The binder covered a largely helical surface of the Ser/Thr protein kinase RdoA (MazF antagonist) from an unclassified Paenibacillus, where leucines and aromatic rings lie among polar side chains. It was an 85-residue minibinder that met this surface with its second and third helices.

Target sequence, possibly one domain of the protein: MIPSNFVFHEQEARAIDFGACGFGYYLFDLGWTLSYIHPAFRDQLLESYTQQFDLPHNYVQRLEGFFVAAQLETMNFWLGLPEANEWLPCHISKLARREFKRYVNKEEFLFSGTPYWE

Starting binder: SREEARAILAWVERETRRLKELAEREDLSAEELMYLFVEAVIAVFEAPLLMMSGELSPEERERARRSYEELMRVQRELFERALRA

The predicted pose of the binder on its target:
């Protein structure tokens, strides 16, 4: 599923974006964008991005954390729309078994593994 | 099953208490704070499933709602601290 509608709604509705305007966190935006891209292609996106921006030394762990933050915002947005969120329990369960599980086990999920949407 | 849902609820409540206590610590690195943030998000993600569960009593669903609210406060604090560190 192409999550473009989620992207559009997330950016329009996010209170964290207002807080991010106070901080200017391009890593948050990047982590969120990566959450819609298959792991196999994320290194290509990052390579293109780093031509314009330096990444911190521990950027993978940080980007994975921001990925998780973006998924929390997605969940909170769709919890408020019960007539349109029947997909949400499956989405949560897949995230828990896949990206989230690897992160807390200190395993990288950014470049490999089965993504939550498959 | 009802038994599984109750076990998950108990786990969510234990995680809520544990993460609240850890969030009060002032000696955590940005990396540690981010890991705790993700642990809180994982626990908070279980709470909506419990609140919508047909397997739990209304009282048990209310316990899940309280944990959800508390975990939402905890994850926000951890995330904001991780960004400042």
């Amino acid at each position: 599923m192409i999550p473009s509608n989620f992207v559009f709604h997330e950016q329009e509705a996010r209170a964290i974006d207002f807080g991010a305007c106070g901080f200017g966190y391009y890593l948050f935006d990047l982590g969120w964008t990566l959450s819609y891209i298959h792991p196999a292609f994320r290194d290509q996106l990052l390579e293109s991005y780093t031509q314009q921006f330096d990444l911190p030394h521990n950027y993978v762990q940080r980007l994975e954390g921001f990925f998780v933050a973006a998924q929390l915002e997605t969940m909170n947005f769709w919890l408020g729309l019960p007539e349109a969120n029947e997909w949400l329990p499956c989405h949560i369960s897949k995230l828990a078994r896949r990206e989230f599980k690897r992160y807390v086990n200190k395993e990288e999920f950014l470049f490999s593994g089965t993504p939550y949407w498959e | 099953s009802r038994e599984e849902a109750r076990a998950i609820l108990a786990w969510v409540e234990r995680e809520t208490r544990r993460l609240k206590e850890l969030a009060e610590r002032e000696d955590l690195s940005a990396e540690e704070l981010m890991y705790l943030f993700v642990e809180a998000v994982i626990a908070v993600f279980e709470a909506p499933l419990l609140m919508m569960s047909g397997e739990l009593s209304p009282e048990e669903r209310e316990r899940a709602r309280r944990s959800y609210e508390e975990l939402m406060r905890v994850q926000r604090e951890l995330f904001e601290r991780a960004l400042r560190a």

All structures and outcomes here were computed, with the predictions judged at the interface, and none was measured. Each mutant was made from the best design so far, called the parent sequence, and compared with it. Edited residues always belong to the binder.

## Mutant 1: Met52Phe

Met52, on the second helix, only grazed the target's Pro89. For the Met52Phe mutant, predicted affinity improved. The ring packed against target residues Leu79, Asn85, Leu88 and Pro89, probably filling a mostly nonpolar site that methionine had left open. The edit was carried forward.

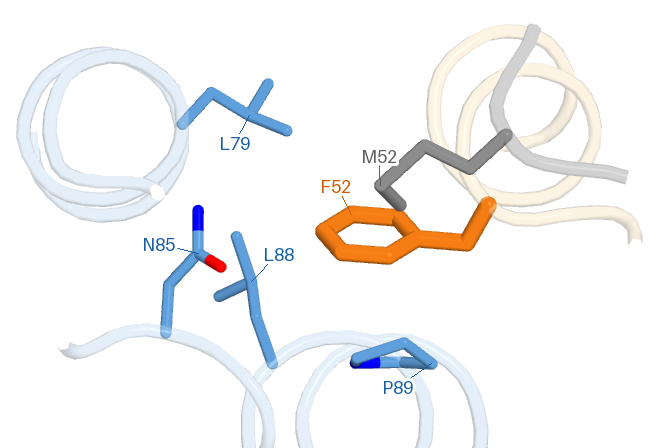
Met52Phe beside target Leu79, Asn85, Leu88 and Pro89, with the old side chain gray, the new one orange and the target's residues blue. Dashes in these pictures mark polar contacts in a single prediction; the text follows the consensus of the predictions, so the two can differ.

## Mutant 2: Leu49Asn and Phe52Asn

Leu49 lay against the target's Pro89 and Ile92, a helical turn from Phe52 and its newly filled site. Judged against the parent sequence, the two asparagines greatly diminished predicted binding. No reliable complex emerged. Small polar amides probably suited this greasy patch poorly, though their separate effects were unknown.

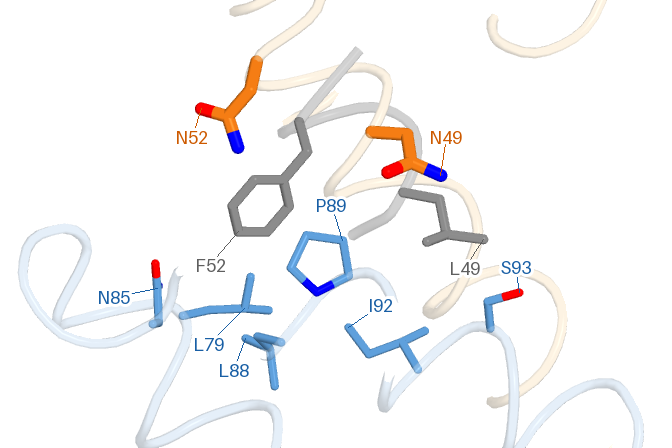
Leu49Asn and Phe52Asn with target Leu79, Leu88, Pro89 and Ile92.

## Mutant 3: Phe52Glu

Here Phe52 alone was replaced, taking its ring away from the target's Leu79, Asn85, Leu88 and Pro89. The glutamate mutant was predicted to perform far worse than the parent sequence and could not be placed with confidence. Burying a carboxylate among leucines and proline would cost it water without supplying an opposite charge.

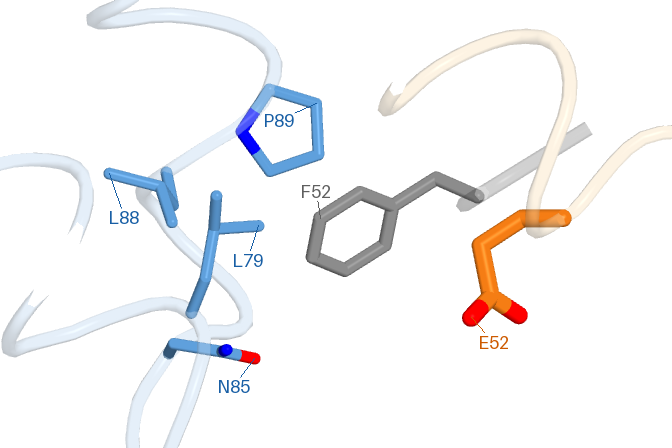
Phe52Glu with target Leu79, Asn85, Leu88 and Pro89.

## Mutant 4: Gln75Lys

Gln75, on the third helix, rested on the target's Leu72. With Gln75Lys, modelled binding went down sharply, and the binder's position became uncertain. A neutral amide may have been tolerable against leucine where a full charge was not.

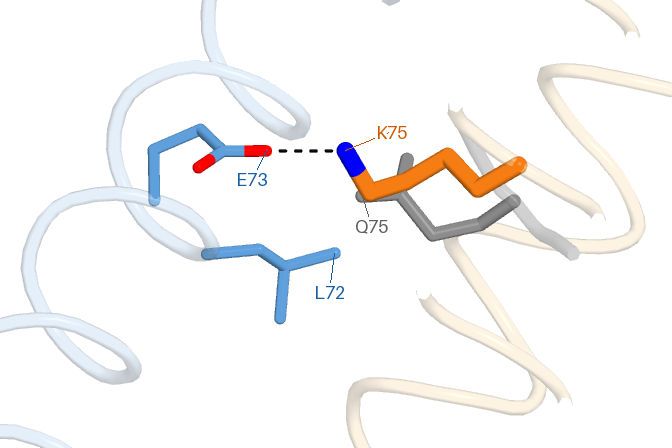
Gln75Lys near target Leu72 and Glu73.

## Mutant 5: Ile42Met

Ile42, midway along the second helix, touched the target's Val104. For Ile42Met, predicted affinity held steady. Methionine made the same contact, suggesting that either hydrophobic side chain could serve. The parent sequence stayed unchanged.

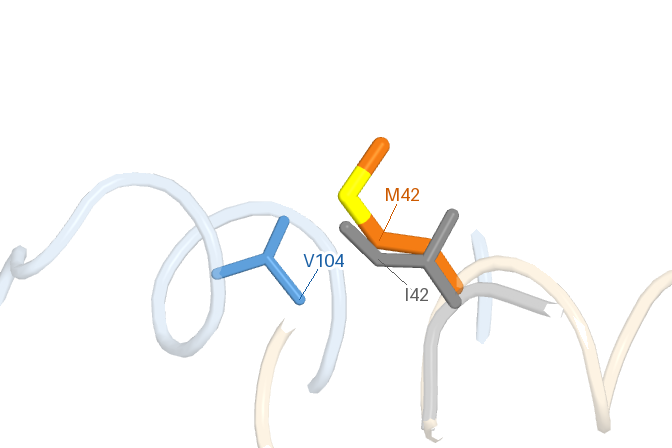
Ile42Met beside target Val104.

## Mutant 6: Met34Gln and Tyr68Ile

Met34 brushed the target's Tyr103. Tyr68, on the third helix, packed against target Met75, Asn76 and Leu79 and hydrogen-bonded to Asn76. Together, the edits diminished predicted binding. Gln34 gained a hydrogen bond to Tyr103, but Ile68 reached only Leu79. Losing tyrosine's reach and hydroxyl may have outweighed the gain, although neither edit was tested alone.

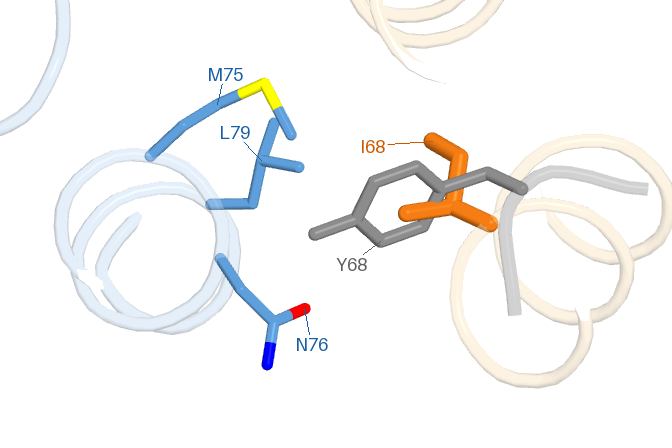
Tyr68Ile with target Met75, Asn76 and Leu79.

## Mutant 7: Phe37His

Phe37, on the second helix, sat against the target's Val68 and Tyr103. The histidine mutant was predicted to outperform the parent sequence. His37 gave up Val68 but both packed against Tyr103 and hydrogen-bonded to it, so a ring with polar nitrogens apparently suited this spot. The edit joined Phe52 in the parent sequence.

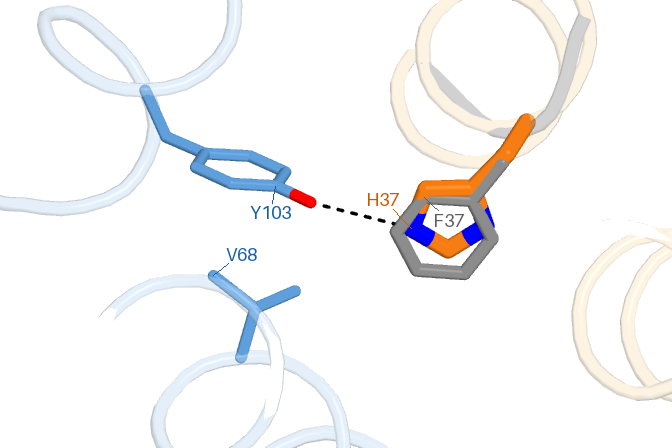
Phe37His with target Val68 and Tyr103.

## Mutant 8: Met51Tyr and Phe52Thr

Met51 only skimmed the target's Leu79, while Phe52 was lodged among Leu79, Asn85, Leu88 and Pro89. With both edits, computed binding dropped steeply. Each new side chain barely reached Leu79, and the binder's Pro48 lost target Met75 and Ile92. Threonine was probably too small to replace the ring, but the tyrosine could also have been responsible.

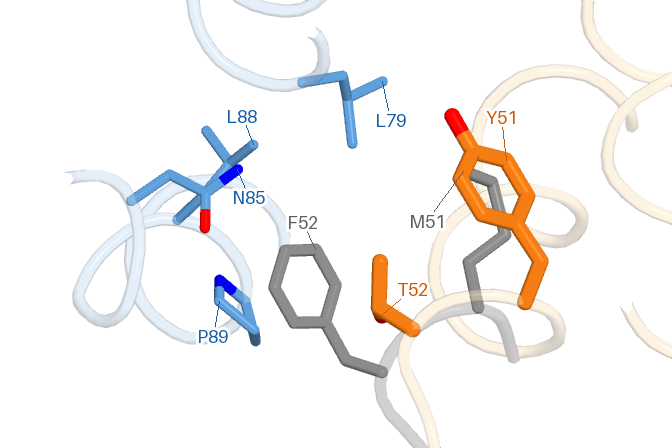
Met51Tyr and Phe52Thr with target Leu79, Asn85, Leu88 and Pro89.

## Mutant 9: Met51Tyr

This mutant changed only Met51, at the fringe of the target's Leu79. Predicted affinity declined greatly. Tyr51 packed against Leu79, but the binder's Pro48 lost target Met75 and Leu79, and its Phe45 lost Leu72. The bulky ring may have propped the helix away from the surface. Because this edit sufficed for a large loss, the previous result could not be pinned on threonine.

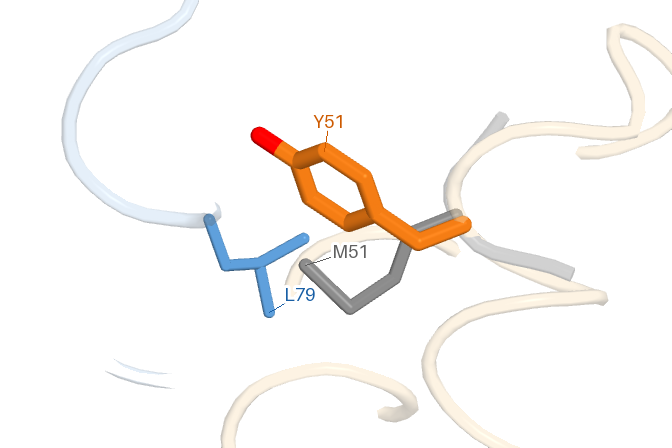
Met51Tyr beside target Leu79.

## Mutant 10: Val41Ala

Val41, on the second helix, contacted the target's Phe100. Relative to the parent sequence, Val41Ala greatly weakened predicted binding. Alanine still touched Phe100 and even added Leu72, so the contacts did not explain the loss. The smaller side chain may have filled the space less completely.

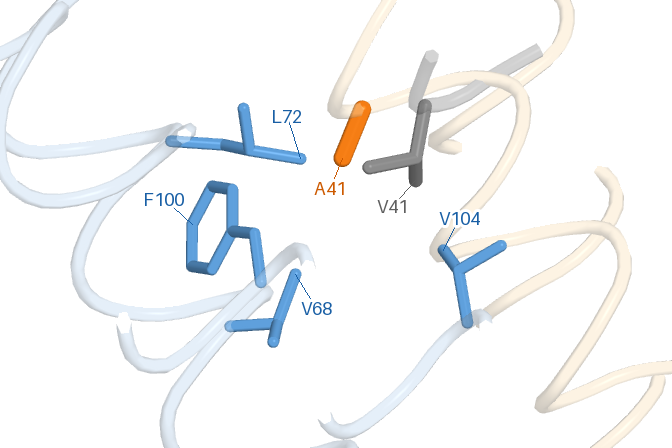
Val41Ala among target Val68, Leu72, Phe100 and Val104.

## Mutant 11: Pro48Tyr

Pro48, within the second helix, lay on the target's Met75, Leu79 and Ile92. The tyrosine mutant performed on par with the parent sequence in the prediction. Tyr48 kept Leu79 and Ile92 but lost Met75, and the binder shifted: Met34 and Tyr35 gained target contacts while His37 left Tyr103. Gains and losses seemingly cancelled, and the edit was not kept.

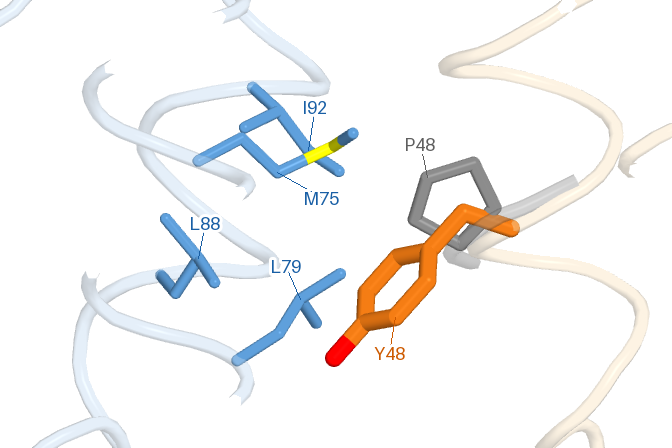
Pro48Tyr with target Met75, Leu79, Leu88 and Ile92.

## Mutant 12: Arg76Tyr

Arg76, on the third helix, formed a salt bridge with the target's Glu73 while lying near the like charge of its Arg14. With Arg76Tyr, modelled binding fell a long way. Tyrosine packed against Arg14, but the salt bridge was gone. That attraction was probably worth more than relief from the repulsion.

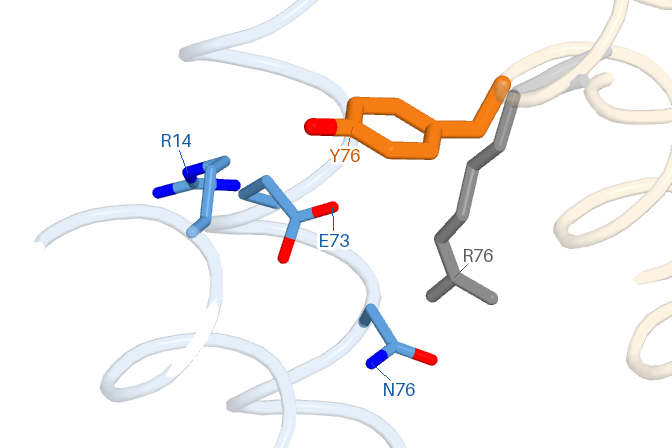
Arg76Tyr with target Arg14, Glu73 and Asn76.

## Mutant 13: Tyr68Asp and Leu83Arg

Tyr68 engaged the target's Met75, Asn76 and Leu79, while Leu83, near the binder's end, touched target Phe18, Cys21 and Phe66. For this pair, predicted affinity declined severely, with no dependable binding arrangement. Both edits put charges against largely nonpolar surfaces, so either could have been costly.

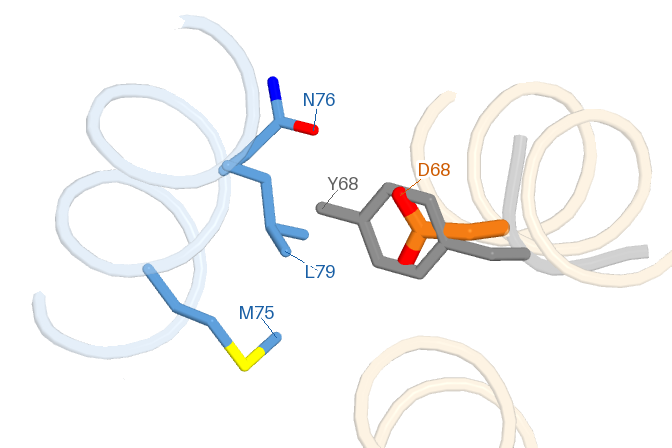
Tyr68Asp with target Met75, Asn76 and Leu79.

## Mutant 14: Val41Ile

Val41, against the target's Phe100, was lengthened by one carbon. Judged against the parent sequence, Val41Ile left predicted binding essentially unchanged. Isoleucine touched target Leu72 instead of Phe100. The site seemed to accept either branched side chain, though it had not accepted alanine. Valine was retained.

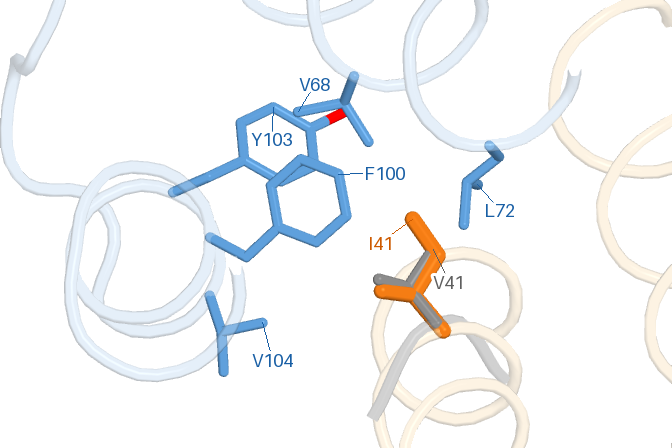
Val41Ile among target Val68, Leu72, Phe100, Tyr103 and Val104.

## Mutant 15: Val41Pro and Phe52Leu

Val41 met the target's Phe100, and Phe52 occupied the site around its Leu88 and Pro89. The double mutant was predicted to perform much worse than the parent sequence, and its placement was unreliable. Proline could have distorted the helix, and leucine could have underfilled the ring's site, but the two effects were not separated.

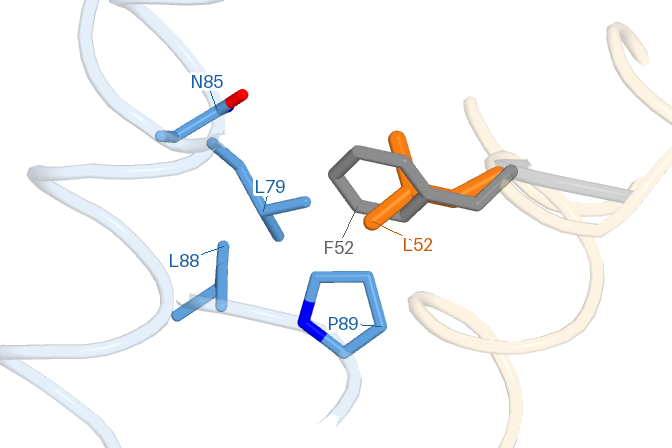
Phe52Leu with target Leu79, Asn85, Leu88 and Pro89.

## Mutant 16: Tyr68Pro

Tyr68 spanned the target's Met75, Asn76 and Leu79, with a hydrogen bond to Asn76. With proline in its place, computed binding went down steeply. Pro68 only grazed Asn76 and Leu79. It probably forfeited both packing and the hydrogen bond, and, lacking a backbone NH, may also have strained the third helix.

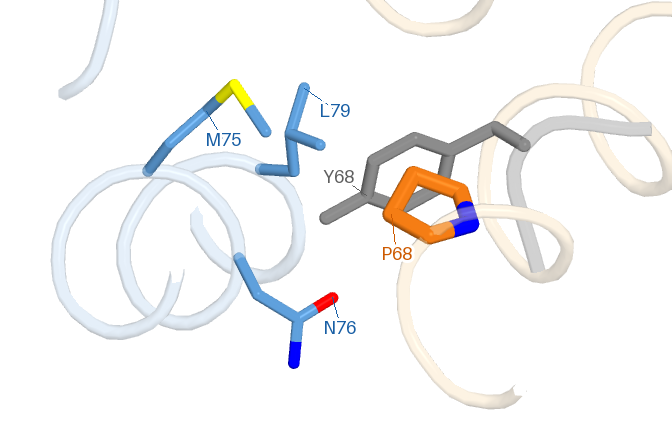
Tyr68Pro with target Met75, Asn76 and Leu79.

## Mutant 17: Pro48Val

Pro48 rested on the target's Met75, Leu79 and Ile92. For Pro48Val, predicted affinity improved. Valine kept all these partners as the binder shifted. His37 left target Tyr103, but the binder's Glu31 gained a backbone hydrogen bond to target Gln61, which Tyr35 also reached. Like tyrosine, valine restored a backbone NH to the helix, but its compact shape also preserved the Met75 contact, which may explain the difference. The edit was carried forward.

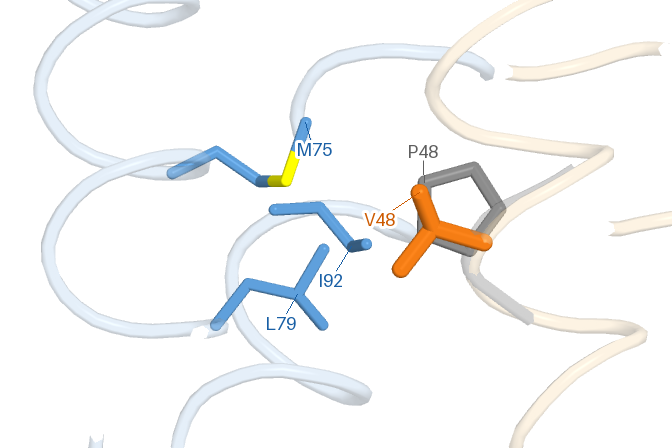
Pro48Val with target Met75, Leu79 and Ile92.

## Mutant 18: Glu21Ala and Ile42Met

Glu21, on the first helix, had no lasting target contact, while Ile42 now touched the target's Phe100 and Val104. Compared with the parent sequence, the pair improved predicted binding. Ala21 remained out of contact and Met42 kept the same partners. Elsewhere, the binder's Phe52 gained target Leu88, while its Glu46 lost a salt bridge to target Arg97. These changes gave no clear explanation, and since Ile42Met had been neutral in an earlier parent, neither edit could take the credit alone. Both were kept.

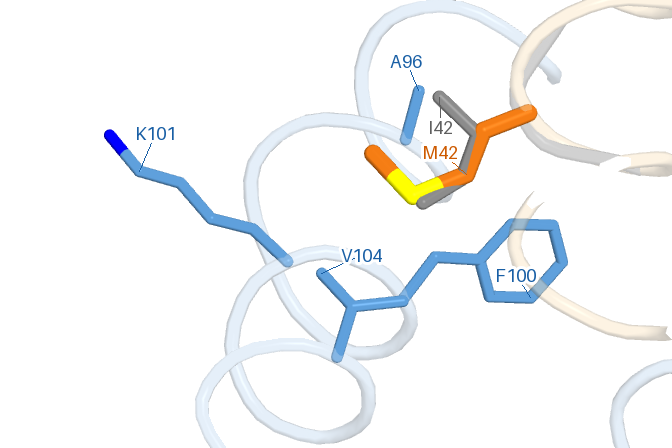
Ile42Met with target Ala96, Phe100, Lys101 and Val104.

## What the predictions favored

The best design carried Glu21Ala, Phe37His, Ile42Met, Pro48Val and Met52Phe. Its interface was modelled with confidence, and it was predicted to bind far better than the starting binder.

Final binder: SREEARAILAWVERETRRLKALAEREDLSAEELMYLHVEAVMAVFEAVLLMFSGELSPEERERARRSYEELMRVQRELFERALRA

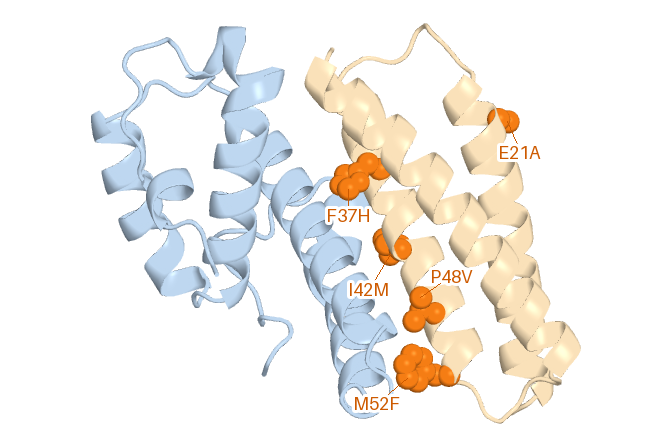
The final complex, with the target pale blue, the binder pale orange and the side chains that differ from the start as orange spheres.

The predictions favored a hydrophobic stripe along the binder's second helix. Phenylalanine suited position 52, against target Leu79, Leu88 and Pro89, and compact valine suited 48, against Met75, Leu79 and Ile92. Valine or isoleucine served at 41, and isoleucine or methionine at 42. The binder's Leu49 and Phe45 completed the stripe, although Phe45 was never varied.

Polar groups were favored where they had partners: histidine at 37, which finally hydrogen-bonded to the backbone of target Gly65; tyrosine at 68, bonded to target Asn76; and arginine at 76, which had paired with target Glu73. The predictions argued against charge at binder positions 52 and 75, tyrosine at 51, alanine at 41, proline at 68 and giving up the arginine at 76.